Substitutions in a nanobody against a Eubacteriales peptidase domain

The site on this Peptidase S24/S26A/S26B/S26C domain-containing protein from Eubacteriales combines a helical stretch, a strand and an N-terminal loop. It mixes hydrocarbon side chains with amides, acids and backbone groups, so a binder must cover greasy surface without stranding polar atoms. All structures and binding effects here are predicted by computation; none comes from an experiment.

Target: MHKASVRLEQLMPIILEQIKAGESVQFTPQGTSMRPTIYGGRDQVVLSALPEKLRKYDLPLYRRDNGQYVLHRILKVGESYTCIGDNQYEYEEGVRQDQMLALAKGFIRKGKYHSVDSVSYKCYCRFWHYTRFLRHFWYWLCGGIKRRTAKLFGKGK

Starting nanobody: QVQLQESGGGLVQAGGSLRLSCAASGRTDGIQIVAWFRQTPGKEREFVAAISWSGNSKLYADSVKGRLTISRGNAKNTVSLQMNVLKPDDTAVYYCAADGSLNGGYFDYWGQGTQVTVSS

Folding the sequences together gives this model.
């Protein structure tokens, strides 16, 4: 029952037109960069029109200059935006306003809708951001341990 | 959960016209986009056209612009593909597809297909 695909880039014009017309569009992101907030391939994000101003912790859809579509979290607002995936440790600086396409207003996980306006979500975003340093340190530490044990047991590279 | 049935295929002379129809049944409240694809033997399925379920937004492949028109059908829960100035290169099985999740560009639901044959 399957499966010609159209590359997402080819569908984006119709998606953006729907959003511009005031409709919300459900989108299933791919990849692991927004775990545990969003599991790619499983969870849906409800996209809406951009607001007049984007704010810290907003989750926009934007397009990089190489054509890649990205759904990452804003962590700094200035002349440009600094964005990062919830599962990542390296910031993407210099994201411009003209690259922004849509804003997530909620998520669908296992059939249940979760609003970005809820207090629990807002607390979660701050918690996840402010504990990133600890997770990064643990990630670095576990990587070093894994590399050292691979050496000791002769498993090569 | 959604069933799609294509109709309107057949044999037509080059330069002629056909109107394909896709009827959706079942849980249609989740559909966001309906598209047409086509496939010739030995090749991958090719995107032809898409329309939002609201009918307000349309998208066409470059190879068919100006000749094909996608629209919501007159009957409830239908989508039509008007095909004009048909060429032998348009000979293919045409598939209707519907999607409610926009999961990487894959469509969730597919019809059985309808054959279009354009004789020279």
């Amino acid at each position: 029952m399957h499966k010609a695909s159209v590359r997402l880039e080819q569908l984006m014009p119709i998606i953006l037109e729907q959003i511009k017309a005031g409709e919300s569009v459900q989108f299933t992101p791919q990849g692991t960069s927004m775990r545990p907030t969003i599991y790619g391939g499983r969870d849906q994000v409800v996209l809406s029109a951009l607001p007049e101003k984007l704010r810290k912790y907003d989750l926009p859809l934007y397009r990089r200059d190489n054509g890649q579509y990205v759904l990452h979290r804003i962590l700094k607002v200035g002349e440009s935006y600094t964005c990062i995936g919830d599962n990542q440790y390296e910031y993407e600086e210099g994201v411009r306003q003209d690259q922004m396409l849509a804003l997530a207003k909620g998520f669908i996980r296992k059939g249940k809708y979760h609003s970005v306006d809820s207090v629990s979500y807002k607390c979660y975003c701050r918690f996840w951001h402010y504990t990133r340093f600890l997770r990064h340190f643990w990630y670095w530490l576990c990587g070093g341990i894994k590399r050292r044990t691979a050496k000791l047991f002769g498993k090569g590279k | 959960q959604v069933q799609l049935q294509e109709s309107g295929g057949g044999l037509v002379q080059a330069g002629g016209s056909l109107r394909l129809s896709c009827a959706a049944s079942g849980r249609t409240d989740g559909i966001q986009i309906v598209a047409w694809f086509r496939q010739t033997p030995g090749k991958e399925r090719e995107f032809v056209a898409a329309i939002s379920w609201s009918g307000n937004s349309k998208l066409y492949a470059d190879s068919v612009k100006g000749r094909l028109t996608i629209s919501r059908g007159n009957a409830k829960n239908t989508v039509s593909l008007q095909m004009n100035v048909l060429k032998p290169d348009d000979t293919a099985v045409y598939y209707c597809a519907a999607d409610g999740s926009l999961n990487g560009g894959y469509f969730d639901y597919w019809g059985q297909g309808t054959q279009v044959t354009v004789s020279s």

Numbering runs sequentially along each chain rather than by an antibody scheme. Each candidate is made from, and compared with, the current lead, which is initially the starting nanobody.

Problem. What does Ile33Pro/Ala50Ser/Asn56Leu do in CDR1 and CDR2?

Solution. The combination is predicted to be strongly deleterious. The original residues only graze the target: Ile33 at Ile14 and Gln18, Ala50 at Ile14, and Asn56 at Glu23. The candidate has no reliable pose. Proline might distort CDR1, but no substitution can be blamed individually.

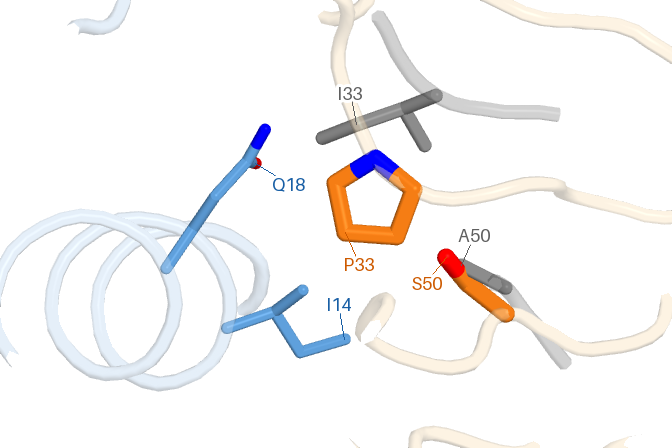
Ile33Pro/Ala50Ser near target Ile14 and Gln18, with old side chains gray, new ones orange and target residues blue. Throughout, dashed lines are the polar contacts of just the one model drawn; the text follows the consensus of the predictions, so the two can differ.

Problem. How does Ser52Leu/Ser54Thr/Gly105Glu, spanning CDR2 and CDR3, fare?

Solution. A large deleterious effect is predicted. In the lead, Ser52 lies against target Gln18, Ser54 hydrogen-bonds to target Glu23, and Gly105 pairs its backbone with target Val6. All become bulkier, so crowding is plausible, though the pose is too uncertain to show it.

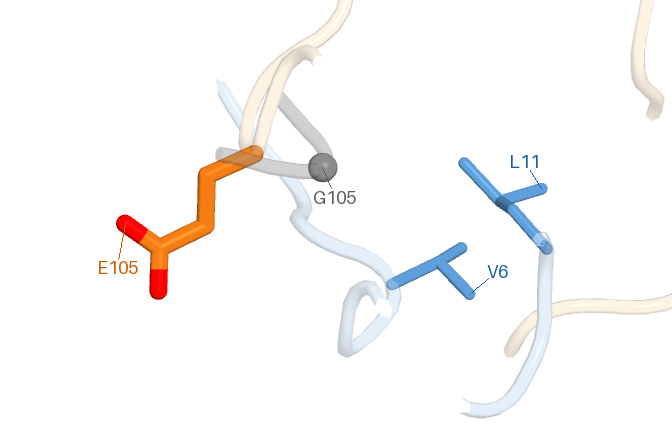
Gly105Glu, laid onto the earlier pose, beside target Val6 and Leu11.

Problem. What follows from Leu59Ser in CDR2?

Solution. It is predicted to be deleterious. Leucine rests on target Pro13, whereas serine hydrogen-bonds to the backbone of target Gln10. That bond, even with added contacts from binder Phe47 and Tyr106, apparently does not repay the lost hydrophobic cover.

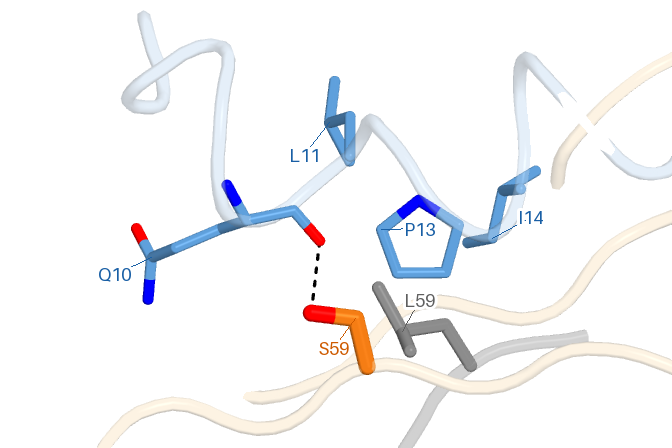
Leu59Ser with target Gln10, Leu11, Pro13 and Ile14.

Problem. What is the effect of Asn103Asp in CDR3?

Solution. The prediction is deleterious. Asparagine touches target Thr28 and hydrogen-bonds to target Gln30, while the candidate cannot be placed with confidence. Aspartate has nearly the same shape, which suggests that its charge is the difficulty.

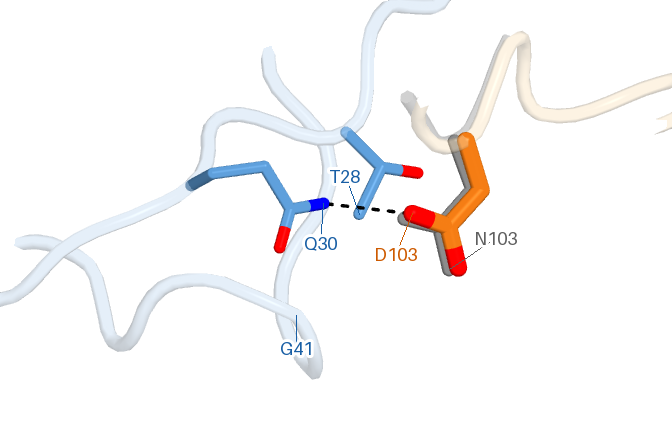
Asn103Asp near target Thr28 and Gln30.

Problem. How does CDR3 respond to Gly105Pro?

Solution. Proline is predicted to be deleterious here. The backbone bond to target Val6 survives, but binder Leu102 leaves target Phe27, and Asn103 bonds to target Gln30 through backbone instead of side chain. The rigid ring may reshape the loop.

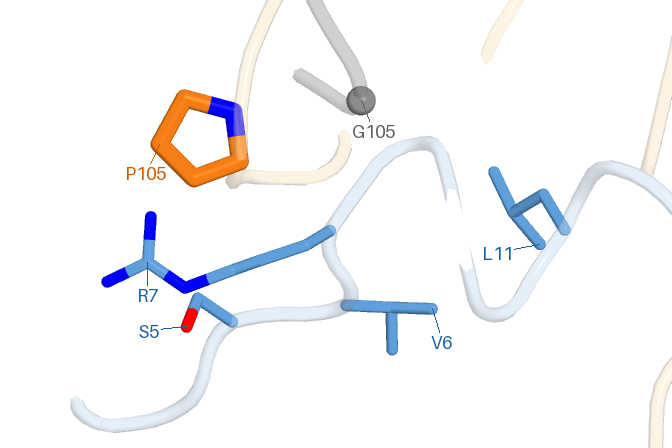
Gly105Pro beside target Ser5, Val6, Arg7 and Leu11.

Problem. What about Leu102Phe/Asn103Arg, also in CDR3?

Solution. The pair is predicted to be beneficial and enters the current lead. Phenylalanine keeps leucine's contacts with target Ile15 and Phe27 and adds Val25. Arginine stays against target Thr28 without the former bond to Gln30, and framework Arg45 gains a backbone bond to target Ser5. Broader hydrophobic contact could help, but the two substitutions cannot be separated.

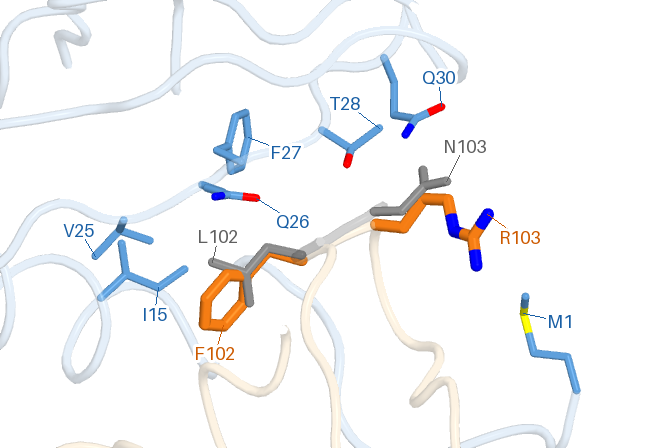
Leu102Phe/Asn103Arg with target Ile15, Val25, Phe27, Thr28 and Gln30.

Problem. What does Ser54Arg do in CDR2?

Solution. Its predicted effect is beneficial, and it is carried forward. Serine's hydrogen bond to target Glu23 becomes a salt bridge, with the long side chain lying against the acid. Binder Asn56 switches from Glu23 to target Gln18, which Ser52 and Ser57 also hydrogen-bond. Charge pairing probably helps and may settle the loop.

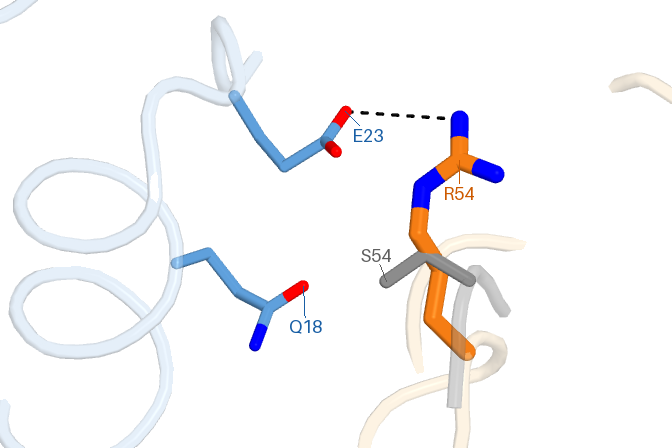
Ser54Arg with target Gln18 and Glu23.

Problem. How does Gly100Thr in CDR3 compare?

Solution. It is predicted to be strongly deleterious. Either residue merely brushes target Gln26, but binder Phe102 loses target Val25, and backbone bonds from Phe47 to target Ser5 and Arg103 to target Gln30 disappear. The branched side chain may act indirectly, through loop shape.

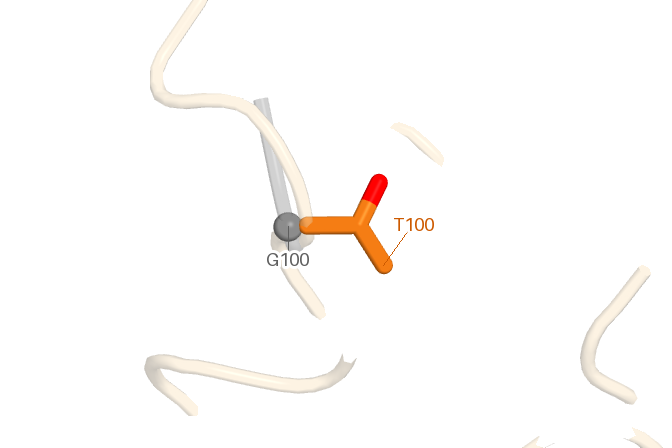
Gly100Thr, with no target residue close enough to draw.

Problem. What happens with Leu59His/Arg103Met in CDR2 and CDR3?

Solution. Together they are predicted to be highly deleterious. Histidine keeps target Ile14 but trades Leu11 for contact and a backbone bond with Gln10. Methionine keeps target Thr28 but loses Met1 and the backbone bond to Gln30. Binder Phe102 also loses target Leu8 and its backbone pairing with Thr28. Either substitution could be responsible.

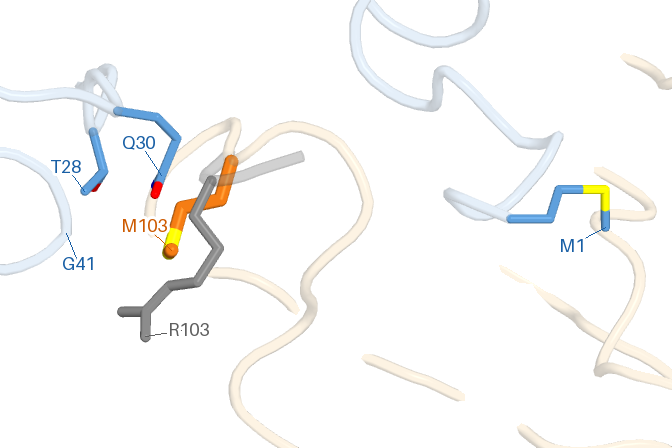
Arg103Met with target Met1, Thr28 and Gln30.

Problem. What comes of Ile51Val/Ser101Asn/Gly104Val, in the same two loops?

Solution. The predicted result is strongly deleterious. Position 51 loses a marginal contact with target Ile14, and Val104 meets target Leu8 as binder Phe102 loses it. Ser101's hydrogen bonds to target Thr28 give way to glancing contacts from asparagine, a plausible cost among several.

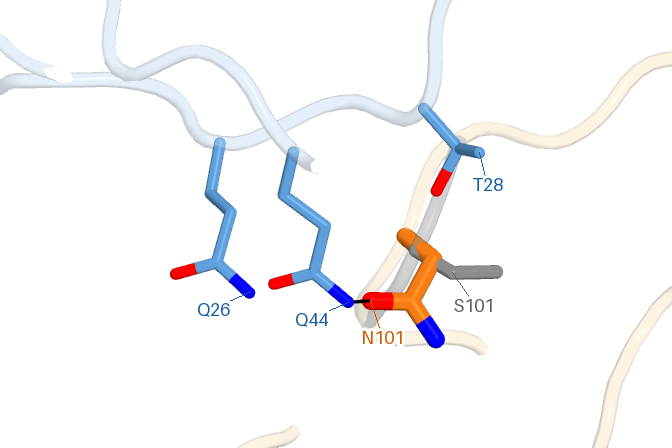
Ser101Asn near target Gln26, Thr28 and Gln44.

Problem. And Ala50Val/Ser101Gly, again in CDR2 and CDR3?

Solution. This pair is predicted to be deleterious. Valine reaches target Leu11, but binder Ile33 loses target Ile14. Glycine retains a bond to target Thr28 without the backbone-to-backbone pairing, and framework bonds to target Ser5 vanish. Added flexibility may loosen CDR3, though valine could contribute too.

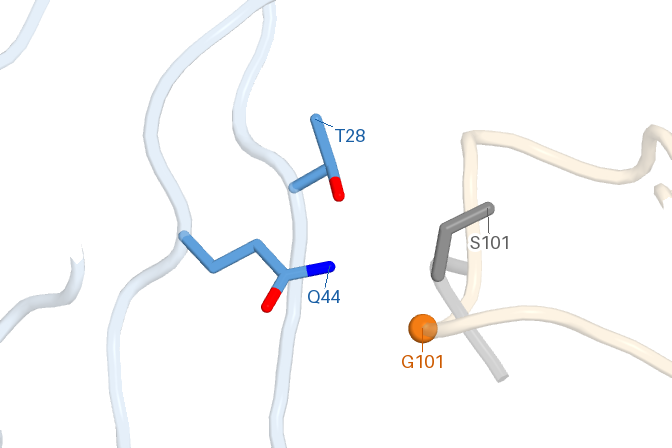
Ser101Gly near target Thr28 and Gln44.

Problem. What does Asp99Asn/Gly100Thr/Phe102Leu do in CDR3?

Solution. The set is predicted to be beneficial and becomes the current lead. Asn99, like aspartate, makes no lasting contact, and Thr100 only grazes target Gln26. The restored Leu102 keeps target Leu8, Leu11, Ile15 and Phe27, exchanges Val25 for Met12, and pairs its backbone with Gln26 as well as Thr28. In CDR1, Gln32 gains target Ile15 and Val25, and Ile33 gains Leu11, although bonds to target Ser5 and from Ser57 to target Gln18 are lost. Since Gly100Thr alone fared badly, its effect appears to depend on its neighbours.

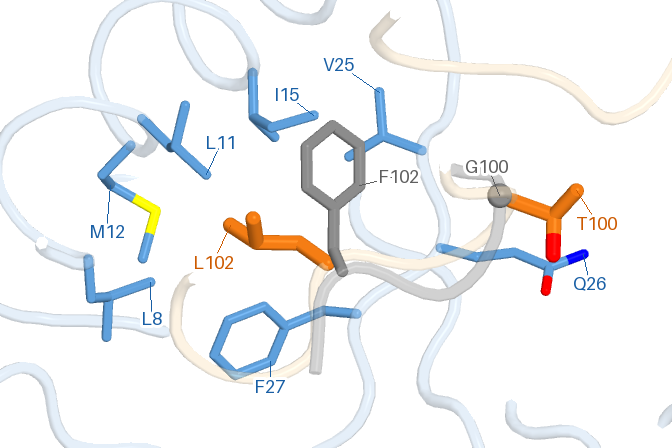
Phe102Leu/Gly100Thr with target Leu8, Leu11, Met12, Ile15, Val25, Gln26 and Phe27.

Problem. How does Ser57Leu in CDR2 fare?

Solution. A strongly deleterious effect is predicted. Leucine keeps serine's contact with target Ile14 and extends to Glu17, while binder Gln32 no longer lies against target Gln26. Hydrocarbon bulk beside an acid may be unwelcome, but these contacts hardly explain so large a change.

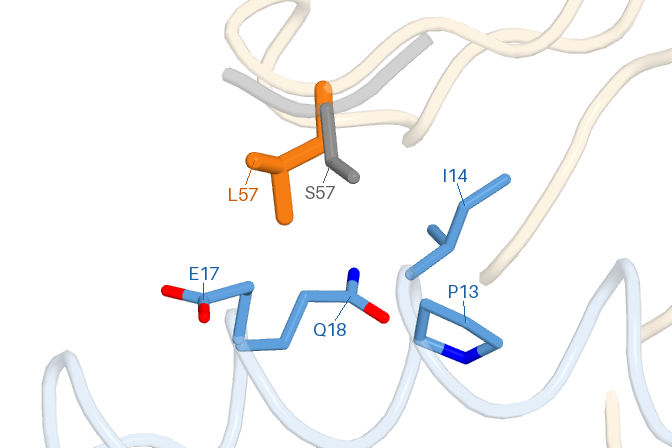
Ser57Leu with target Pro13, Ile14, Glu17 and Gln18.

Problem. What is the effect of Arg103Asp in CDR3?

Solution. It is predicted to be deleterious, although aspartate keeps target Thr28 and adds a hydrogen bond to Gln30. The contacts do not explain this. Aspartate has now trailed both asparagine and arginine, suggesting that negative charge suits this position poorly.

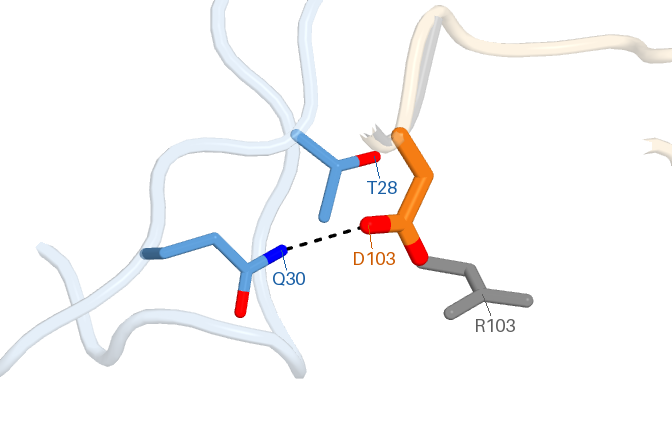
Arg103Asp with target Thr28 and Gln30.

Problem. What follows from Leu59Ser/Ser101Tyr/Tyr106His across CDR2 and CDR3?

Solution. The prediction is strongly deleterious. Ser59 bonds to the backbone of target Gln10 and touches Ile14, while His106 keeps target Ser5 but loses Lys3. Tyr101 lies against target Gln44, abandoning serine's bonds to Phe27 and Thr28, and binder Gln32 lets go of target Gln26. Tyrosine may be too large beside the strand, though Leu59Ser was already unfavorable alone.

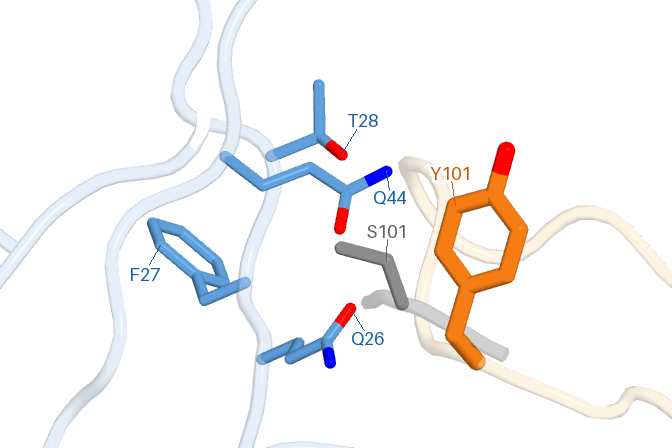
Ser101Tyr near target Gln26, Phe27, Thr28 and Gln44.

Problem. What does Leu102Asn do in CDR3?

Solution. Asparagine is predicted to be highly deleterious. Leucine's hydrophobic contacts and backbone pairing vanish, leaving only faint contact with target Gln26, Thr28 and Gln44. Binder Gln32 also loses target Ile15, Val25 and Gln26. An amide is presumably too costly to bury in the greasy patch that leucine or phenylalanine can occupy.

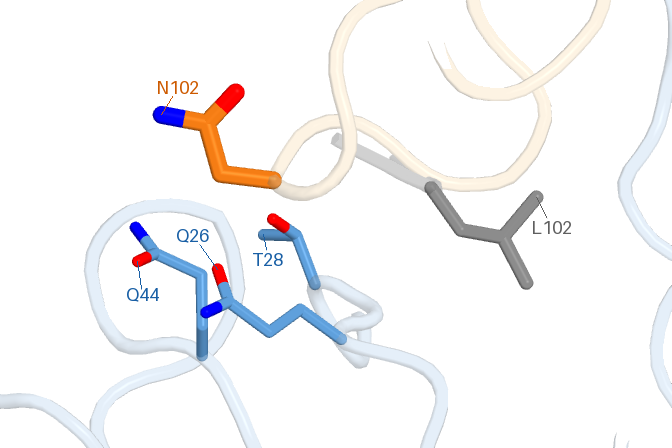
Leu102Asn, with the old binder laid onto the new pose, near target Gln26, Thr28 and Gln44.

Problem. How does Ser57Asp/Tyr106Gly, in CDR2 and CDR3, compare?

Solution. The pair is predicted to be deleterious. Aspartate keeps target Ile14 but brings its charge close to target Glu17. Glycine loses tyrosine's contact with target Lys3 and scarcely reaches Ser5. Repulsion and lost surface are both plausible causes.

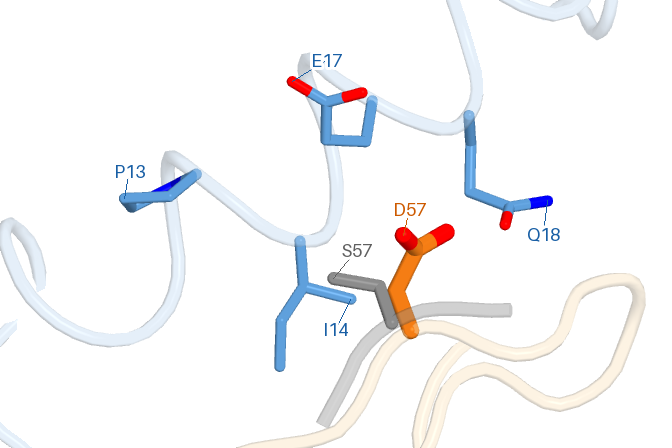
Ser57Asp with target Pro13, Ile14, Glu17 and Gln18.

The best design overall carries Ser54Arg/Asp99Asn/Gly100Thr/Asn103Arg. It is predicted to be far better than the start, with a confidently modelled interface.

Final nanobody: QVQLQESGGGLVQAGGSLRLSCAASGRTDGIQIVAWFRQTPGKEREFVAAISWRGNSKLYADSVKGRLTISRGNAKNTVSLQMNVLKPDDTAVYYCAANTSLRGGYFDYWGQGTQVTVSS

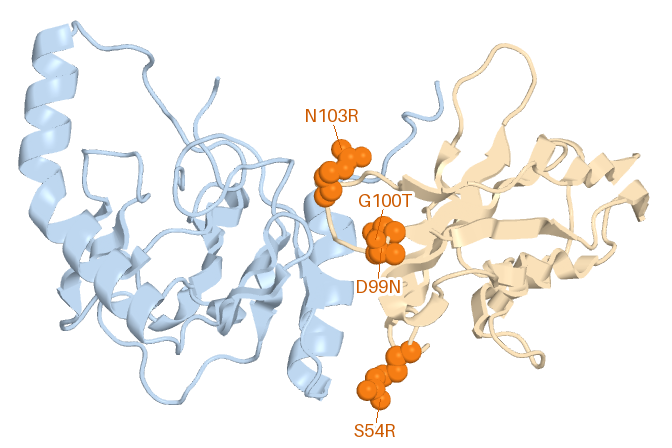
The final complex, with the target pale blue, the binder pale orange and side chains that differ from the start as orange spheres.

The predictions favor a hydrophobic residue at binder position 102, leucine in the best design, against target Leu8, Leu11, Met12, Ile15 and Phe27, flanked by binder Gln32, Ile33 and Phe107. They favor small, polar Ser101 bonding to target Phe27 and Thr28, and flexible Gly105 pairing with target Val6, while binder Tyr106 and framework aromatics cover the target's N-terminal loop. CDR2 does best with Arg54 opposite target Glu23, small polar residues around target Gln18, and leucine at 59.

The predictions disfavor asparagine at 102, aspartate at 103, proline at 105, serine at 59, leucine at 57 and, less certainly, an acid at 57 or any replacement of Ser101. They support Thr100 only in the company of Asn99 and Leu102.